# Fitting a nanobody to a CsbD-like protein

How can a binder grip a helical surface where nonpolar side chains lie among many charged ones, mostly acidic? Covering the former is generally favorable, while stripping water from the latter costs energy. Here the surface belongs to a CsbD-like domain-containing protein from Actinomycetes, and the binder is a 119-residue nanobody.

Target: MSTGDKIEHKAEEAEGRIKKNLGDAGDDPEMEAEGRREILAAEAKQAGDKVKDVAEDVKDKGEDMVDKMRDRNR

Starting nanobody: QVQLVESGGGLVQAGGSLRLSCAASGSLFSRAHMGWYRQAPGKQRELVAAINRNGATGYADSVKGRFTISRDNAKNTVYLQMNSLKPGDTAVYYCNLLYLSPYSKEDYWGQGTQVTVSS

The two are predicted to dock like this:
């Protein structure tokens, strides 16, 4: 995960908090819900980035093991 | 279906003021939420100020007390009054129209207007 992706998720979360507060203050439940959805989406993206990091680590270890097996068969 | 045209950008000295305008075509304006976003070179787009269809406003922490968003439904226009400008406010500013209903979300963007704040 790049640093740019992490900053983008925080900008999305900040946007959602503004919209949620705007909807709450203005008695506008559709805007409040939109803000809440954006917050949750940003949080889900951060969680997905952590899953990708783990999957890449598992993949790298598997590739390393396969390379060691190929070297033995030379 | 909706076109948004921003104006009012330009070069201004730090401490100065600018007023941005965004004129909207079509019939959705009075039922829509309006927003101003900005994107500086090398940075992500961020929401700066928003005003909902009933006139309530919200601001990013970085601009509270300096920027004021307002709307004129008779002219289909949203404004951003920017005071006490800083070099860090330099960016392309985009007008956004967001229409929300139980069944749809419609999101429209202008082409942007450059704001440059010199020291």
């Amino acid at each position: 995960m790049s640093t740019g992706d992490k900053i983008e998720h925080k900008a999305e979360e900040a946007e959602g908090r503004i919209k949620k507060n705007l909807g709450d203050a203005g008695d506008d439940p559709e805007m409040e819900a939109e803000g809440r959805r954006e917050i949750l989406a940003a949080e889900a993206k951060q969680a997905g980035d952590k899953v990708k990091d783990v999957a890449e680590d598992v993949k790298d270890k598997g590739e390393d093991m396969v390379d060691k097996m190929r070297d033995r068969n030379r | 279906q909706v076109q948004l045209v921003e104006s009012g950008g330009g070069l201004v000295q730090a401490g100065g003021s600018l007023r941005l305008s965004c004129a909207a075509s079509g019939s959705l304006f009075s039922r829509a939420h309006m927003g101003w976003y900005r994107q500086a070179p090398g940075k992500q787009r961020e929401l700066v100020a928003a005003i909902n269809r009933n006139g309530a406003t919200g601001y990013a922490d970085s601009v509270k007390g300096r920027f004021t968003i307002s709307r004129d439904n008779a002219k289909n226009t949203v404004y951003l009054q920017m005071n006490s400008l800083k070099p860090g406010d330099t960016a392309v500013y985009y007008c956004n129209l967001l229409y929300l209903s139980p069944y749809s979300k419609e999101d429209y963007w202008g082409q942007g207007t450059q704001v440059t704040v010199s020291s």

All structures and outcomes here are computed, with nothing measured in a laboratory. Each variant is built on the running best, initially the starting nanobody. Edits always refer to the nanobody, whose residues are numbered sequentially rather than by an antibody scheme.

## 1. H33N

Is H33N predicted to enhance binding to the target?

Prediction: No, it reduces binding. His33 in CDR1 rests against the target's Met31, and the variant cannot be placed reliably. The shorter, polar asparagine probably covers that nonpolar side chain less well.

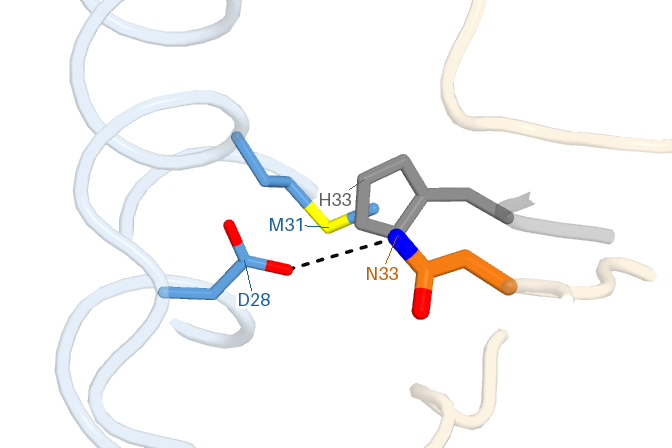
H33N near target Asp28 and Met31, with the old side chain gray, the new one orange and target residues blue. Here and below, any dashes link polar atoms that lie close in one sampled model; the text counts only contacts that most of the models share.

## 2. L100P, K105T

Do L100P and K105T make the modelled association less stable?

Prediction: Yes, much less stable. In CDR3, Leu100 lies against target Glu30, Met31 and Glu34, while Lys105 forms a salt bridge with Glu34. No dependable arrangement emerges afterward. Proline may distort the loop and threonine lacks the charge, but their effects cannot be separated.

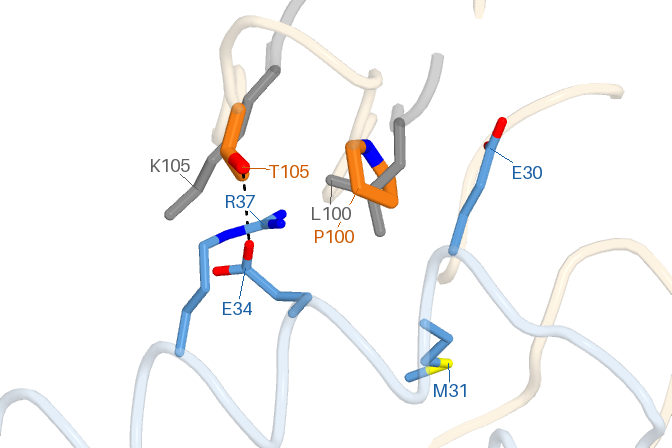
L100P and K105T beside target Glu30, Met31, Glu34 and Arg37.

## 3. N52Y, R53H, K105N

Does the N52Y, R53H, K105N variant gain or lose predicted affinity?

Prediction: It loses a great deal. In CDR2, Asn52 contacts target Leu22, and Arg53 pairs with target Asp28 and Glu30. The new contacts are uncertain, though added bulk and the removal of two positive charges could both contribute.

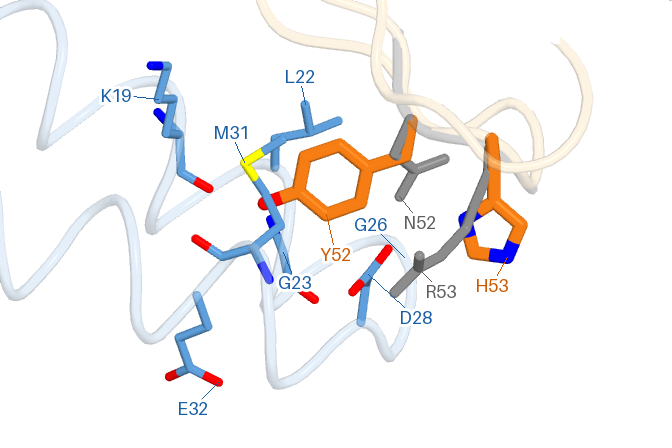
N52Y and R53H, overlaid on the earlier pose, near target Leu22, Asp28 and Met31.

## 4. N52K, L98F

Are N52K and L98F expected to enhance binding?

Prediction: No, they sharply reduce it. Asn52 meets target Leu22, and Leu98 in CDR3 grazes target Lys19, Met31 and Glu34. Either larger replacement might crowd the interface, but the complex is too uncertain to show this.

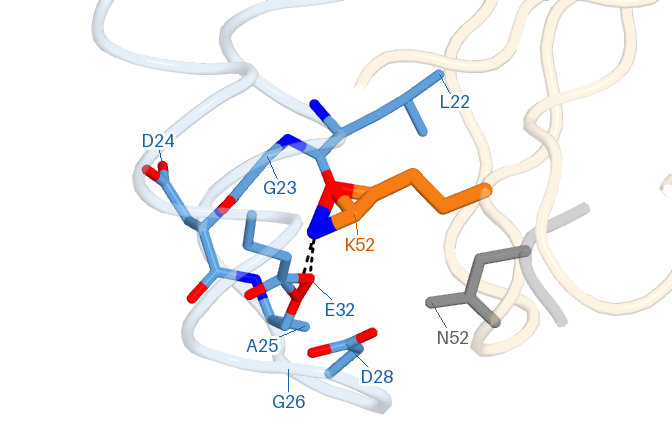
N52K near target Leu22, Gly26 and Asp28.

## 5. L98E

Does L98E make the computed association less stable?

Prediction: Yes, stability falls. Leu98 makes only light contact, yet with glutamate there the nanobody has no well-defined position. Burying a negative charge near target Met31 and Glu34 plausibly costs more than target Lys19 can repay.

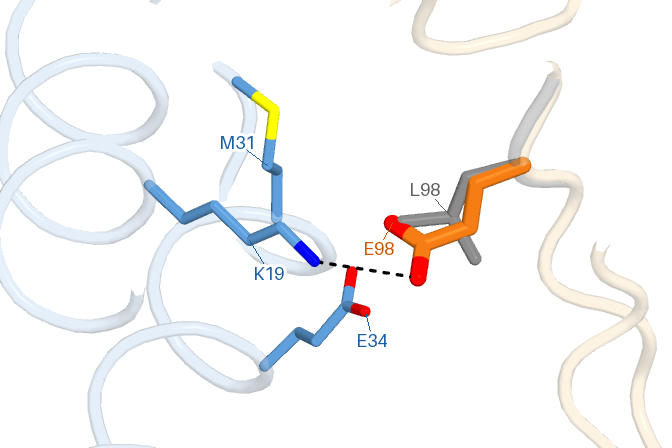
L98E among target Lys19, Met31 and Glu34.

## 6. R53Y

Does R53Y gain or lose predicted affinity compared with the running best?

Prediction: It gains affinity and becomes the running best. Arg53's salt bridges to target Asp28 and Glu30 give way to Tyr53 lying against Asp28. Exposed salt bridges often contribute little because water competes for both charges, which may be why a broad aromatic contact can replace them.

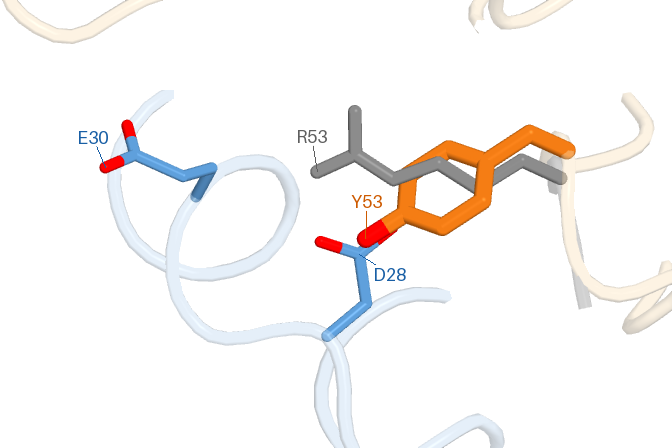
R53Y beside target Asp28 and Glu30.

## 7. N54Y, G58R, L98Y

Do N54Y, G58R and L98Y enhance modelled binding?

Prediction: No, they greatly reduce it. In CDR2, Asn54 hydrogen-bonds to the backbone of target Gly26, and Gly58 brushes target Ile18 and Leu22. Leu98 skims target Lys19 and Met31. Every edit adds bulk, so crowding is plausible, although no trustworthy structure identifies a culprit.

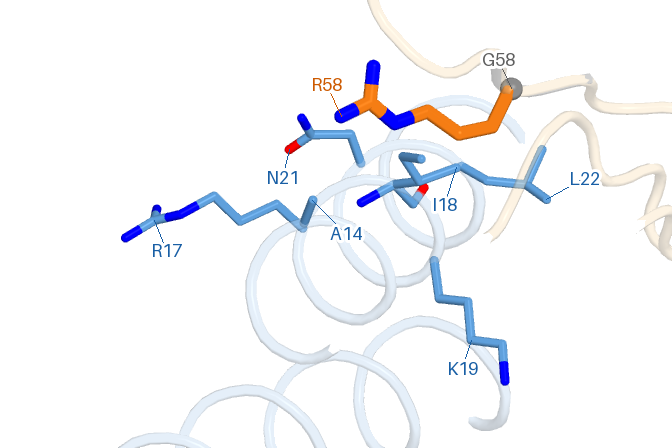
G58R, superimposed on the earlier pose, near target Ile18 and Leu22.

## 8. N54E

Is N54E expected to destabilize the association?

Prediction: Yes, severely, and the binding geometry becomes unclear. Asparagine's amide can donate a hydrogen bond to the target backbone at Gly26, whereas glutamate's carboxylate cannot. Repulsion from nearby target Asp27 and Asp28 may add to the cost.

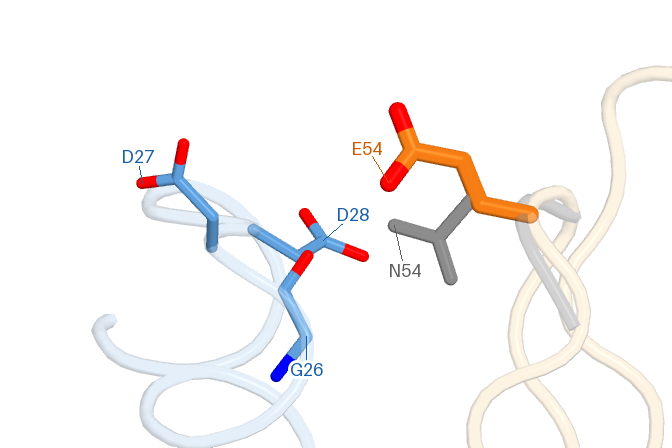
N54E, laid onto the earlier pose, beside target Gly26, Asp27 and Asp28.

## 9. L100V

Does L100V raise or lower computed affinity?

Prediction: It lowers affinity steeply, leaving no convincing placement. Valine is still nonpolar, but it is shorter and branches closer to the backbone. Leu100's reach and shape therefore seem important for spanning target Glu30, Met31 and Glu34.

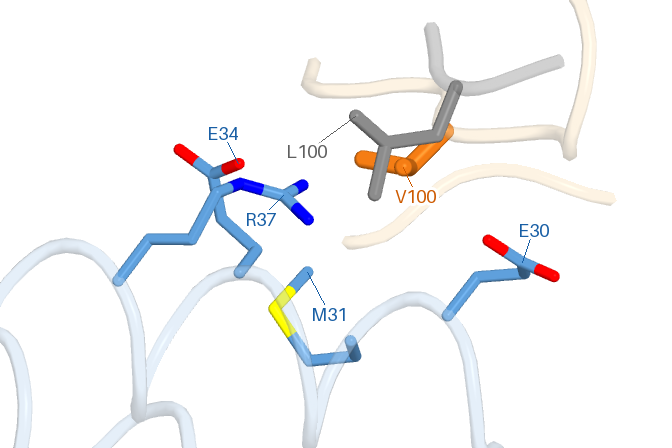
L100V facing target Glu30, Met31, Glu34 and Arg37.

## 10. N52E, N54D, K105E

Are N52E, N54D and K105E predicted to strengthen binding?

Prediction: No, binding is far weaker. In the running best, Asn52 and Asn54 hydrogen-bond to target Asp28 and Gly26, respectively, and Lys105 pairs with target Glu34. The replacements' contacts are unresolved, but three new carboxylates probably repel this acidic surface.

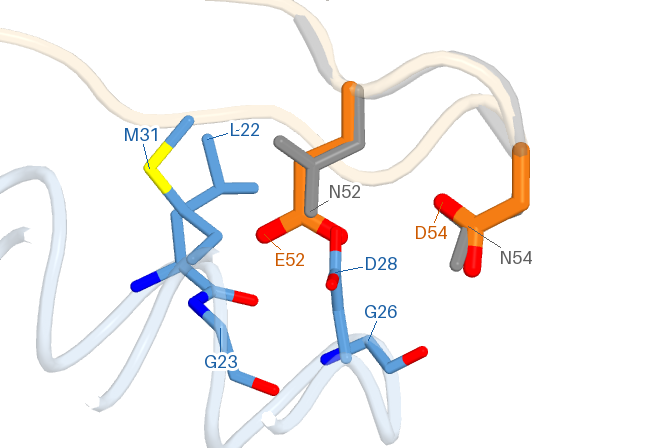
N52E and N54D, overlaid on the earlier pose, near target Leu22, Gly26 and Asp28.

## 11. H33N, N52R, Y59V

Do H33N, N52R and Y59V make the modelled complex less stable?

Prediction: Yes, far less stable, with no reliable fit. His33 and Asn52 both hydrogen-bond to target Asp28 in the running best, while Tyr59 in CDR2 just reaches target Ile18. H33N is unfavorable alone in the starting design, but its share here is unknown.

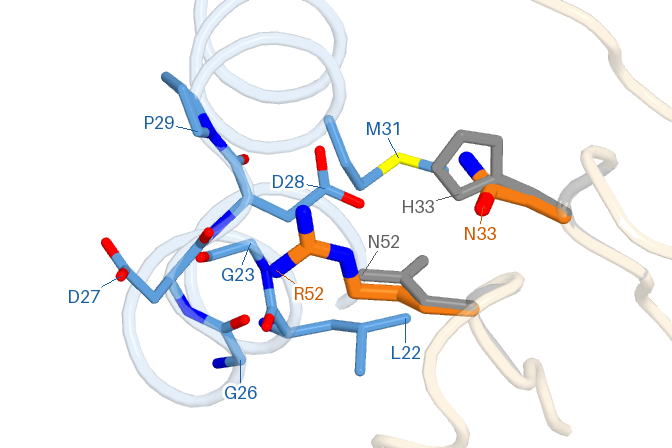
N52R and H33N, placed on the earlier pose, near target Leu22, Asp28 and Met31.

## 12. H33R, Y53F, Y59H

Does the H33R, Y53F, Y59H variant gain or lose predicted affinity?

Prediction: It loses heavily. The edits put a charge where His33 meets target Met31, remove Tyr53's hydroxyl near target Asp28, and alter a marginal contact with target Ile18. Without a credible bound structure, the cause stays open.

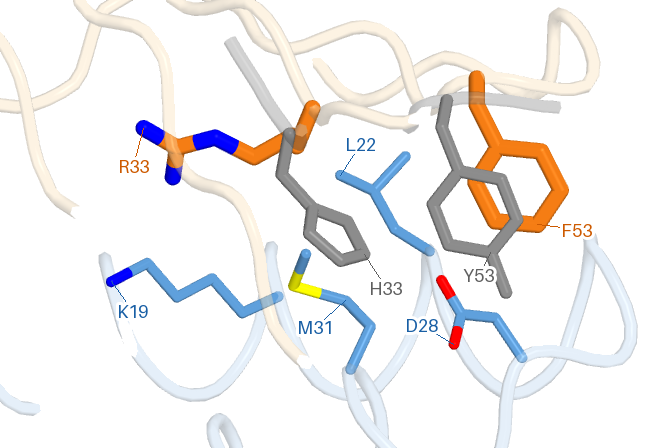
H33R and Y53F with target Lys19, Leu22, Asp28 and Met31.

## 13. A56I, S101T, K105R

Do A56I, S101T and K105R enhance computed binding?

Prediction: Yes, and all three enter the running best. In CDR2, Ile56 settles against target Leu22, which alanine hardly reaches. Thr101 in CDR3 brushes target Glu30, where serine has no steady contact. Arg105 keeps the salt bridge to target Glu34, despite lying near the target's positive Lys19 and Arg37.

The binder's Leu98 and Pro102 also gain packing against target Glu34 and Glu30, respectively. Broader packing may explain the gain, but no single edit can be credited.

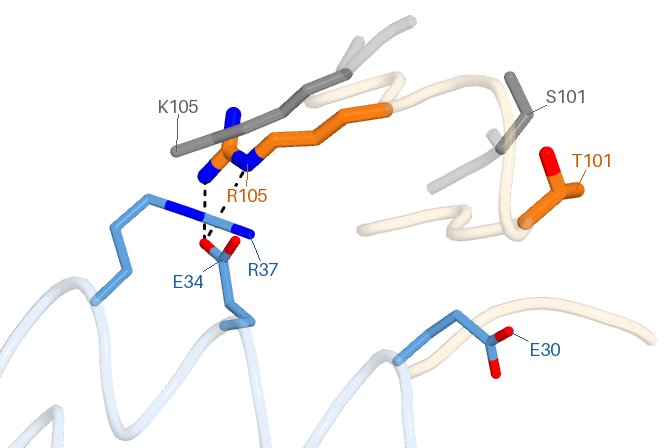
K105R and S101T near target Glu30, Glu34 and Arg37.

## 14. N52W, L98H

Are N52W and L98H predicted to make the association less stable?

Prediction: Yes, by a wide margin. Tryptophan may be too large for Asn52's place beside target Leu22, and histidine may disturb Leu98's contact with target Glu34. Both ideas are tentative because the variant's placement is doubtful.

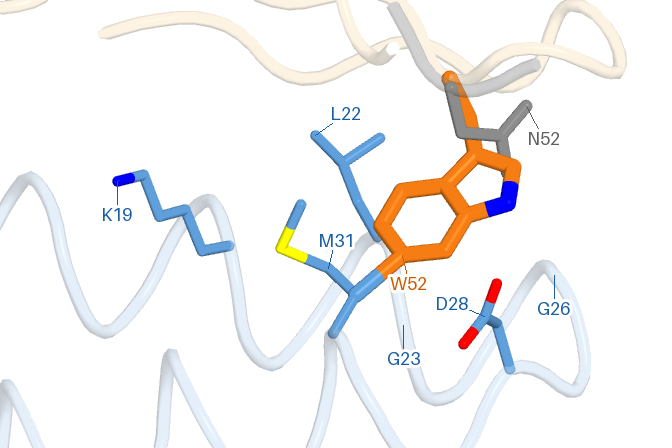
N52W near target Leu22, Gly26, Asp28 and Met31.

## 15. H33M, I51V

Do H33M and I51V raise or lower modelled affinity?

Prediction: They raise it, giving a new running best. Met33 gives up histidine's hydrogen bond to target Asp28 but contacts target Lys19 and Leu22 as well as Met31. The binder's Asn52 and Tyr53 gain hydrogen bonds to Asp28, and Asn52 no longer rests on Leu22. In CDR2, Val51 loses isoleucine's faint touch on Leu22.

Flexible, nonpolar methionine plausibly suits this patch, although its effect is not isolated from that of I51V.

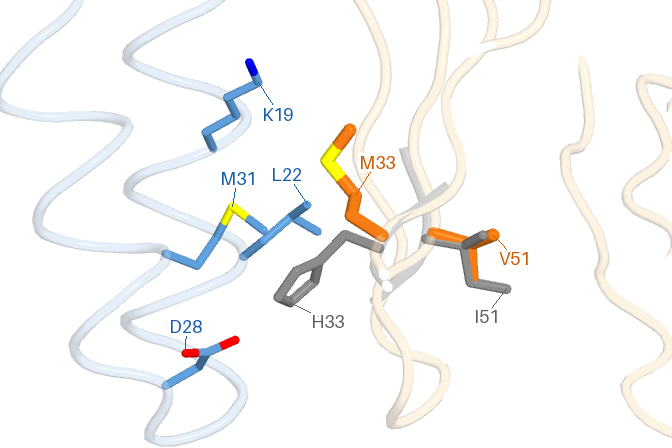
H33M and I51V with target Lys19, Leu22, Asp28 and Met31.

## 16. L100N, T101R, P102R

Are L100N, T101R and P102R expected to enhance binding?

Prediction: No, they reduce it. Asn100 hydrogen-bonds to the backbone of target Glu30, and Arg101 gains a salt bridge to target Asp28. However, the packing made by binder positions 100, 102 and 105 is lost, along with Tyr53's hydrogen bond. The new polar contacts apparently fail to compensate.

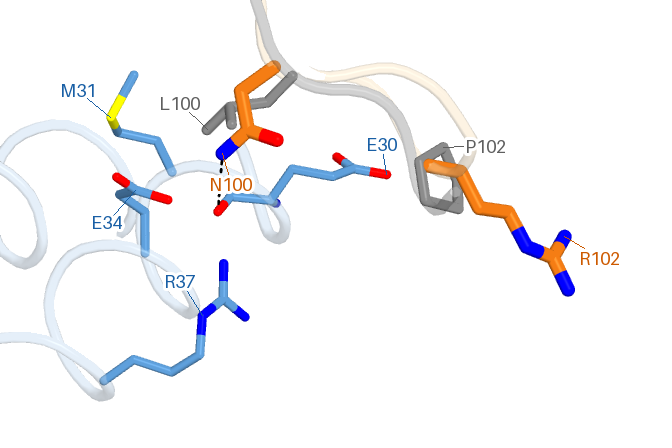
L100N and P102R beside target Glu30, Met31, Glu34 and Arg37.

## 17. I56V

Does I56V make the computed association less stable?

Prediction: No, stability is about the same, and the running best keeps Ile56. Valine preserves the contact with target Leu22 and adds target Ala25, suggesting that either branched side chain covers this spot adequately.

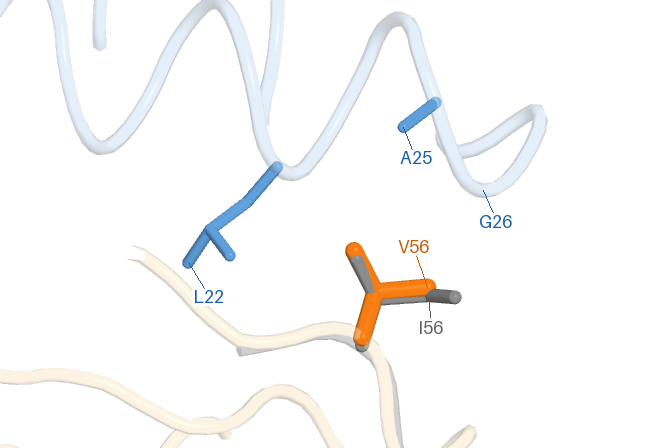
I56V beside target Leu22, Ala25 and Gly26.

## 18. N52H, Y53R, T101S

Does the N52H, Y53R, T101S variant gain or lose predicted affinity?

Prediction: Neither; affinity is roughly conserved and the running best stands. His52 keeps the hydrogen bond to target Asp28 and adds packing, while Arg53 trades tyrosine's contacts there for a salt bridge. Ser101, like threonine, grazes target Glu30. Asp28 seems to accept different partners, though opposing effects could be cancelling.

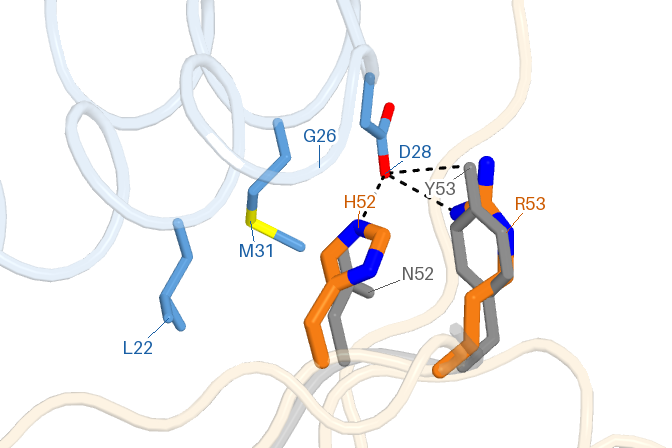
N52H and Y53R near target Leu22, Gly26, Asp28 and Met31.

## What this target wants from a binder

The overall best is variant 15, carrying H33M, I51V, R53Y, A56I, S101T and K105R. It is predicted to bind far better than the start, with moderate confidence in its interface.

Final nanobody: QVQLVESGGGLVQAGGSLRLSCAASGSLFSRAMMGWYRQAPGKQRELVAAVNYNGITGYADSVKGRFTISRDNAKNTVYLQMNSLKPGDTAVYYCNLLYLTPYSREDYWGQGTQVTVSS

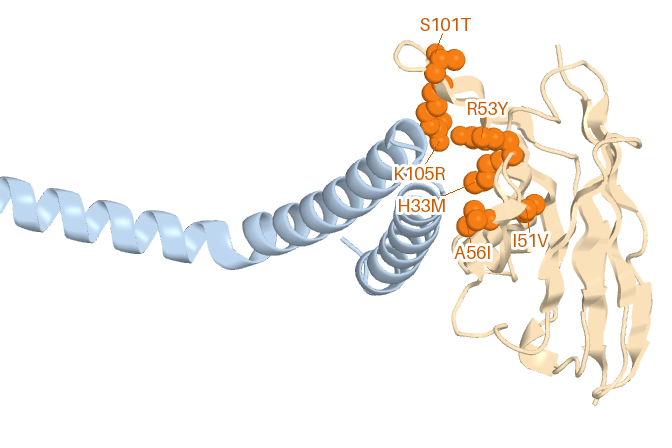
The final complex, with the target pale blue, the binder pale orange and side chains that differ from the start as orange spheres.

The predictions favor nonpolar coverage of the target helices: binder Met33 across target Lys19, Leu22 and Met31, isoleucine or valine at position 56 against Leu22, and leucines at 98 and 100 over target Met31 and Glu34. The binder's framework residues Tyr37, Gln44 and Leu47 extend the interface toward target Glu8, Glu15 and Ile18, but remain untested.

They also favor hydrogen-bond donors at binder positions 52 and 53 for target Asp28, and asparagine at 54 for the target's Gly26 backbone. A positive residue at 105 appears to suit target Glu34, though it is only ever edited alongside other positions.

The predictions argue against glutamate at binder positions 54 or 98, against shortening Leu100 and, less certainly, against very bulky or charged residues at 52. Even on this acidic surface, they give no support to trading packing for extra salt bridges.